# Shaping a minibinder for an Abi family protein

One phenylalanine of the target, an Abi family protein from Massilia timonae, meets both the third and fourth helices of an 88-residue minibinder. Around it lies a mostly helical site, rich in hydrophobic side chains, with a few charged ones among them.

Target sequence: MSAPVLESWLHSLNNLRNACAHHGRIWNRSLPFDPQSHPRYSAHFAHPSRFYSRAAVIRIMTTAIDGNPFFSDGLRYLFHSYPMINPAQMGFGQGWDRDQLWV

Starting binder: MSRNERLFRVLEGYIESQPPERRERLRRILEEVRRRPGSPSEEARRFMELAVEEAVRRRDPPAILVNLVGYVLVLLLAGLVEREEEES

The two are predicted to dock like this:
Amino acid sequence: MSAPVLESWLHSLNNLRNACAHHGRIWNRSLPFDPQSHPRYSAHFAHPSRFYSRAAVIRIMTTAIDGNPFFSDGLRYLFHSYPMINPAQMGFGQGWDRDQLWV
Amino acid sequence: MSRNERLFRVLEGYIESQPPERRERLRRILEEVRRRPGSPSEEARRFMELAVEEAVRRRDPPAILVNLVGYVLVLLLAGLVEREEEES
Repeated sequence: MSAPVLESWLHSLNNLRNACAHHGRIWNRSLPFDPQSHPRYSAHFAHPSRFYSRAAVIRIMTTAIDGNPFFSDGLRYLFHSYPMINPAQMGFGQGWDRDQLWV
Repeated sequence: MSRNERLFRVLEGYIESQPPERRERLRRILEEVRRRPGSPSEEARRFMELAVEEAVRRRDPPAILVNLVGYVLVLLLAGLVEREEEES
């Protein structure tokens, strides 16, 4: 992973944490500090201002450190338990959790 | 083994980034985790899992999401702290 891409990703994730802490309901909002795309994962950056691109960055980085499924399981729980939250509006594609990135 | 001060700074930073109401809940959770010391990664995992579970019990979707994102960031930082200690 190139250093500029990694720096972009860490900056975007830190801003995501701040946004979540202060705004509460961020699922339908455009988010600042778009993560830089990476050629290997470009399909996951199709909507770079939405939550999903940051979720993909989180998954890529956590897979490199350890493969704990807690994040993906938590997202599934959230979408299942709160149907008013629309994953598509957050940038999630249909069957996102069956993509190779998430298995 | 002695408590890792760098981990404490990570967890305190997370708590301080939250609105005041969430801080109180998170501090209670941190106190619970500190009663059973472990490695930086183990304590960070327990803290964030309890934070997510508490938000689930309160049926608070924004807090669930905040703590899910925080879970990953905190575990990444705690893992770096643990590796630096082992390499020192």

All structures and effects on binding described here come from computation rather than experiment. Each variant makes substitutions in the binder, starting from the best design so far, and is compared with that design.

## 1. What do V69F and L73F do?

Together they are expected to hurt greatly. Both positions lie on helix 4, where V69 rests against the target's L16, R17 and F51, and L73 against its L13 and R17. The variant has no reliably predicted binding position, perhaps because the rings need more room than this surface offers.

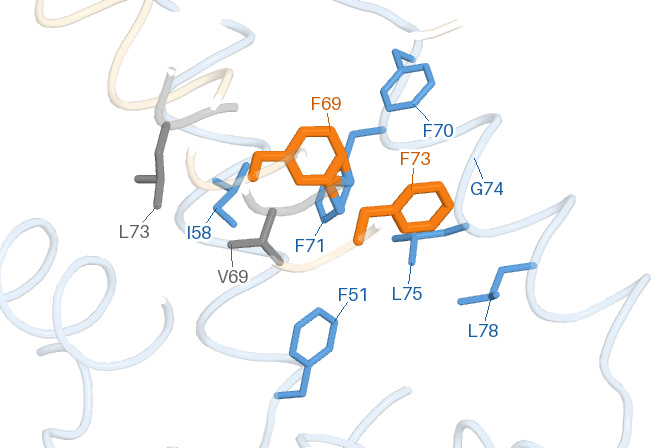
V69F and L73F, with old side chains in gray, new ones in orange, and target residues including F51, I58 and F71 in blue. The close-ups each come from a single predicted structure, whose polar contacts are dashed; only those that persist from model to model count as bonds in the text.

## 2. How do E49F and V72F fare?

This pair is expected to hurt badly. E49 on helix 3 originally touches the target's F70, while V72 on helix 4 meets its I58 and T62. No trustworthy complex emerges with the phenylalanines. Crowding at position 72 is plausible, but cannot be separated from the loss of the glutamate.

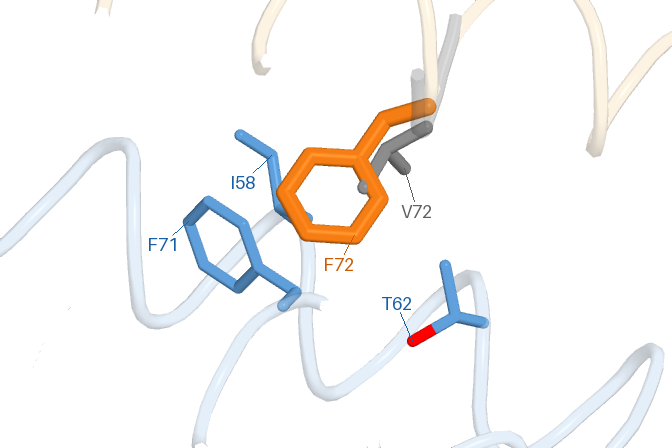
V72F, overlaid on the earlier pose, beside target I58, T62 and F71.

## 3. What follows from P61L and P62K?

Replacing both prolines is expected to hurt severely. They begin helix 4, with P61 against the target's W27 and Y82, and P62 against its G24 and W27. The variant cannot be placed with confidence. The compact proline rings may both shape the start of the helix and suit the flat tryptophan.

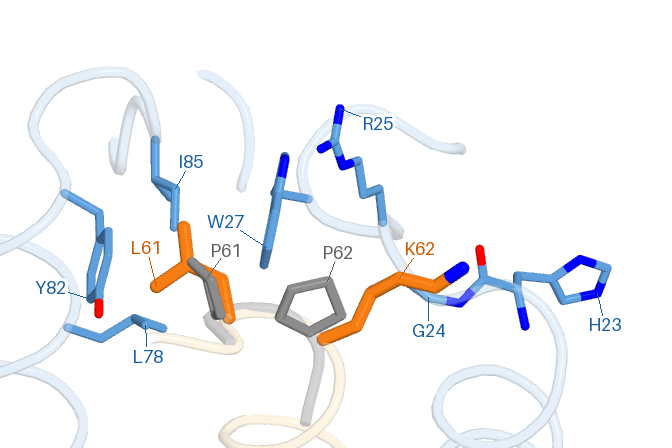
P61L and P62K, overlaid on the earlier pose, near target G24, W27 and Y82.

## 4. What about P62V, I64F, L68M and Y71N?

The combination is expected to hurt greatly. Besides altering P62, it changes a hydrophobic stretch of helix 4, where I64 meets target L78, L68 meets target F70, F71 and G74, and Y71 also leans on F70. The new contacts are uncertain, and no single substitution can be blamed.

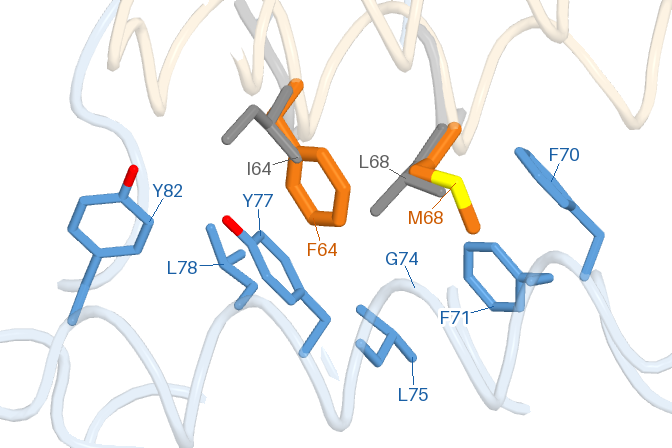
L68M and I64F, overlaid on the earlier pose, with target F70, F71, G74 and L78.

## 5. Do R59M and L76Q make a difference?

They are expected to hurt a great deal. The binder's loop residue R59 only grazes target Y82, whereas L76 on helix 4 lies against target M61 and I65. A polar glutamine may suit those greasy neighbours poorly, though the variant yields no dependable structure to check.

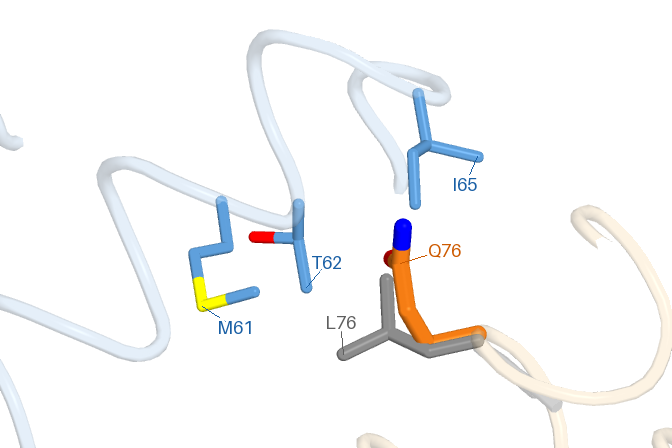
L76Q, overlaid on the earlier pose, beside target M61, T62 and I65.

## 6. What happens with L65R and V69F?

These substitutions are expected to hurt badly. L65 on helix 4 normally nestles among the target's I26, W27 and F51, the last of which V69 also touches. How the variant would sit is unclear. Burying a charge, adding bulk, or both could be responsible.

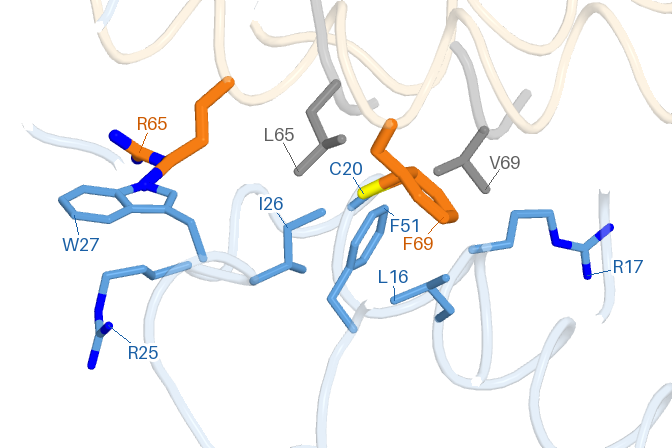
V69F and L65R among target L16, R17, I26, W27 and F51.

## 7. Where do P19A and L76I lead?

They are expected to make little difference, so the starting design remains the best so far. In a binder loop, alanine loses the proline's faint touch on target A21. Isoleucine at 76 keeps target M61 and trades target I65 for L10, suggesting that this position accepts more than one hydrophobic shape.

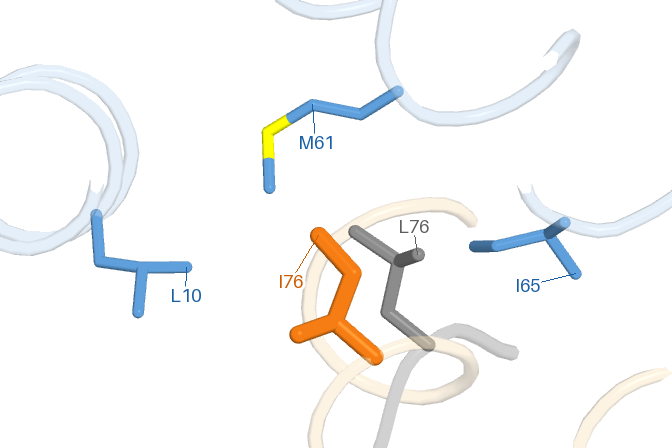
L76I with target L10, M61 and I65.

## 8. What comes of R28E, V66D, V72A and L76Y?

This set is expected to help greatly, and it becomes the best design so far. On helix 4, the binder's V66 touches target C20 and A21; aspartate keeps C20 and adds a salt bridge to target R17. The smaller A72 retains target I58 but gives up T62, while Y76 reaches the target's L6 and L10 as well as M61. Position 28, on helix 2, has no lasting contact before or after.

Charge pairing and a ring that covers more hydrophobic surface are both plausible gains, but their shares cannot be separated.

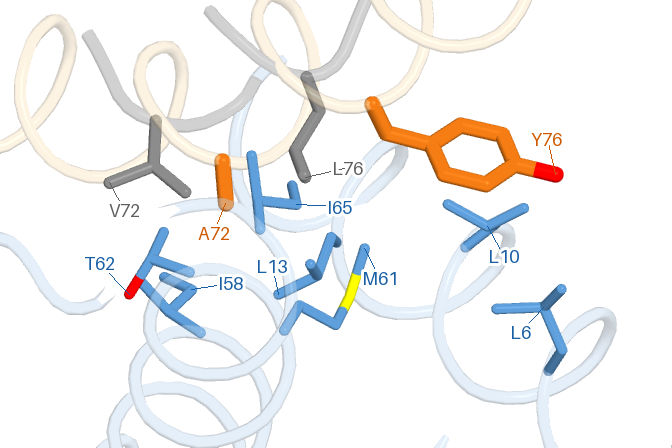
L76Y and V72A with target L6, L10, I58, M61 and T62.

## 9. How do R45K, R59E, L65Y and V69T compare?

They are expected to hurt severely. On helix 3, K45 preserves the salt bridge to the target's D66, and E59 still only brushes target Y82. Y65 adds target W27 to the leucine's contacts, while T69 loses target R17. Elsewhere, the binder's L68 parts from target F70. Since most contacts survive, the cost may lie in putting hydroxyl groups into the hydrophobic patch around target F51.

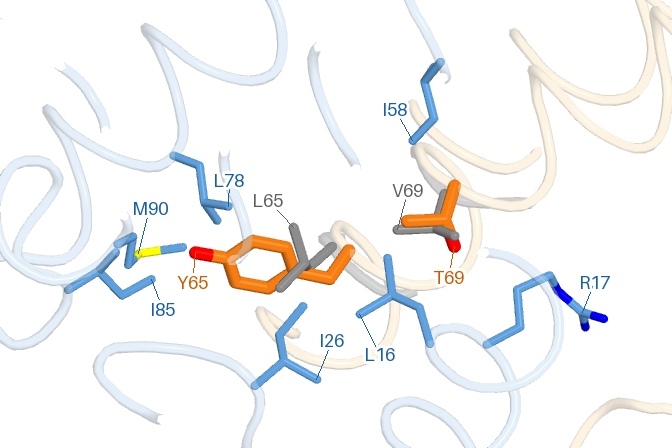
L65Y and V69T among target L16, R17, I26, I58 and L78.

## 10. What is the effect of Y14Q and E49R?

The pair is expected to hurt. On helix 1, Q14 forms a hydrogen bond to target R17 in place of the tyrosine's packing. R49 stays against target F70 but loses the glutamate's hydrogen bond to target N68. Packing also thins elsewhere, including between binder Y76 and target L6, and the new bond apparently does not compensate.

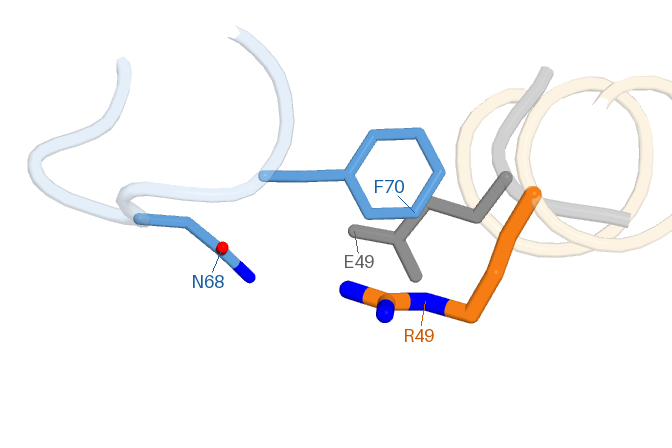
E49R beside target N68 and F70.

## 11. What changes with S41V and M48F?

These substitutions are expected to help, and both are carried forward. Neither of the original helix 3 residues holds a consistent contact. Now V41 lies against the target's I65 and D66, and F48 against its F70. The broader nonpolar contact probably outweighs losses such as the hydrogen bond from binder E49 to target N68, though either substitution could supply most of the gain.

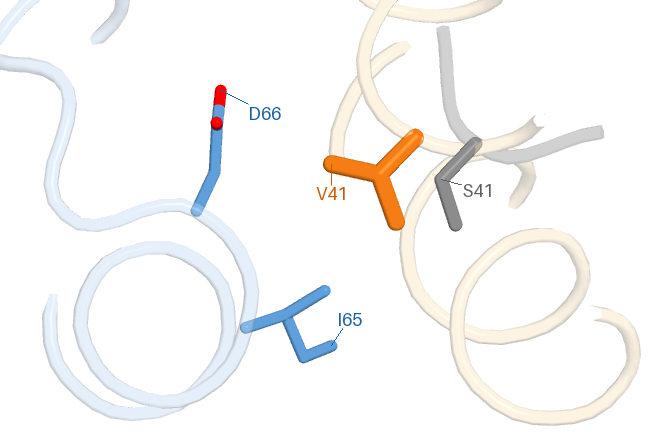
S41V beside target I65 and D66.

## 12. How do R59Y, D60P, L68F and Y71K turn out?

They are expected to hurt greatly, and no reliable complex is predicted. The binder's loop residues R59 and D60 only skim target Y82. L68 and Y71, however, both engage the target's F70 and F71, and Y71 also forms a hydrogen bond to the target's D66. Disturbing this aromatic cluster is a possible cause, as is stiffening the loop with proline.

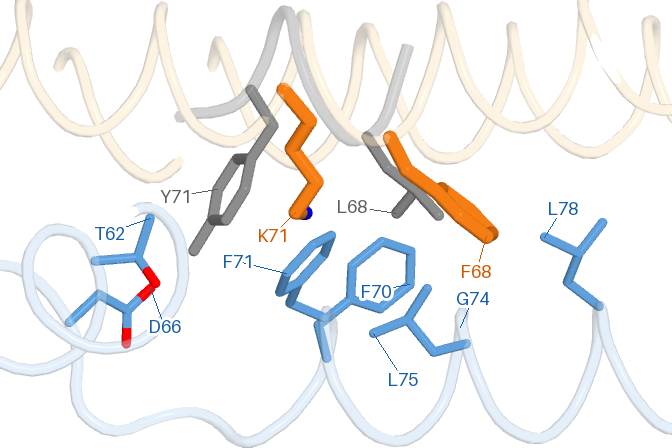
L68F and Y71K with target T62, D66, F70 and F71.

## 13. Do A55E and N67H matter?

They are expected to help, and they join the best design so far. Neither position 55 on helix 3 nor 67 on helix 4 keeps in touch with the target, before or after. Other contacts shift both ways: binder R45 gains target F70 and binder R59 settles against target Y82, while binder Y71 loses target F71. The contacts do not clearly explain the gain.

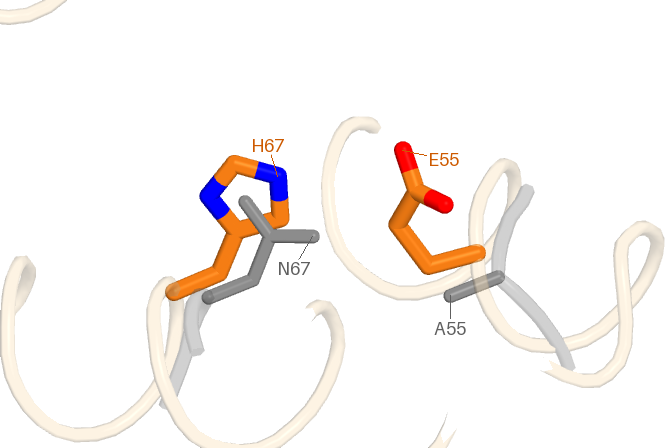
A55E and N67H, with no target residue near enough to be drawn.

## 14. What results from R45E, D66E, L73F and E82K?

This variant is expected to hurt. Reversing the charge at 45 removes the salt bridge to the target's D66 and the contact with its F70, although E45 forms a hydrogen bond to target N68. The binder's E66 still pairs with target R17. F73 keeps target L13 but exchanges R17 for N14, and loop position 82 loses a glancing touch on target I65. The broken salt bridge is a reasonable suspect, though it is not tested alone.

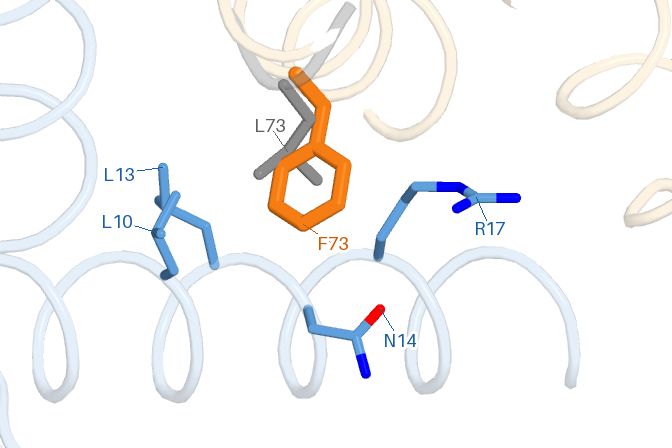
L73F with target L10, L13, N14 and R17.

## 15. What do D66F and L68I bring?

They are expected to hurt badly. Phenylalanine at binder position 66 lies against target R17, C20 and A21 but cannot form the salt bridge, and the binder's Y14 and S17 lose their hold on R17 too. I68 keeps the leucine's partners and adds the target's L75. Leaving the arginine without these polar partners seems the likelier cost, though a beta-branched isoleucine may also suit the helix less well.

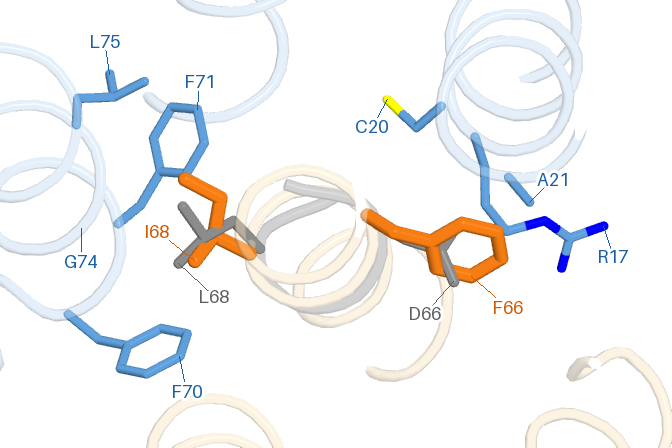
L68I and D66F with target R17, C20, A21, F70 and F71.

## 16. How do Q18N, V56L, R59K and P61Y play out?

Together they are expected to hurt greatly. Loop position 18 grazes target R17 either way. On helix 3, L56 makes less contact with target Y77 than valine does, and K59 lets go of target Y82. Y61 keeps Y82 and gains the target's L78 and S81, but leaves its W27. A looser fit against these aromatic residues may explain the result.

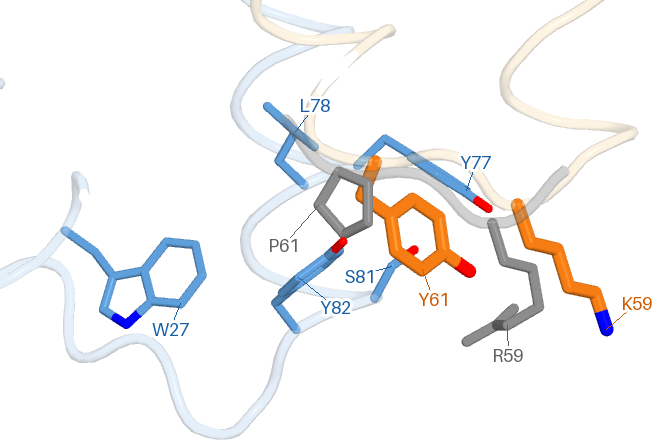
P61Y and R59K near target W27, Y77, L78, S81 and Y82.

## What does this target want from a binder?

The best design overall is variant 13, which is predicted to bind far better than the start. It carries R28E, S41V, M48F, A55E, V66D, N67H, V72A and L76Y.

Final binder: MSRNERLFRVLEGYIESQPPERRERLREILEEVRRRPGSPVEEARRFFELAVEEEVRRRDPPAILDHLVGYALVLYLAGLVEREEEES

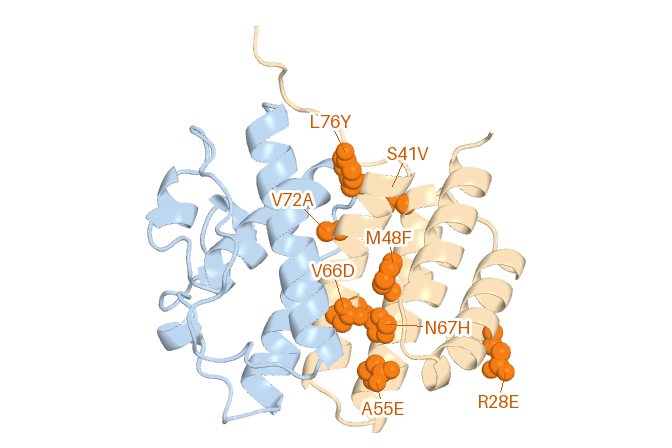
The whole final complex, with the target in pale blue, the binder in pale orange, and side chains that differ from the start as orange spheres.

Every variant combines substitutions, so the preferences at single positions are inferences. Helix 4 carries most of the interface, and there the predictions favor prolines at 61 and 62, aliphatic side chains at 64, 65, 68, 69 and 73, and tyrosine at 71. They also favor a small residue at 72 together with a tyrosine at 76 that reaches the target's L6 and L10.

Around that core, they favor complementary charges: an aspartate at binder position 66 for target R17, supported by binder Y14 and S17, and an arginine at 45 for the target's D66. On helix 3, valine at 41 and phenylalanine at 48 extend the packing, while valine at 56 maintains contact with target Y77.

The predictions disfavor combinations that put large rings at 69, 72 or 73, add polar groups at 65 or 69, replace the prolines that begin helix 4, or break either of those salt bridges.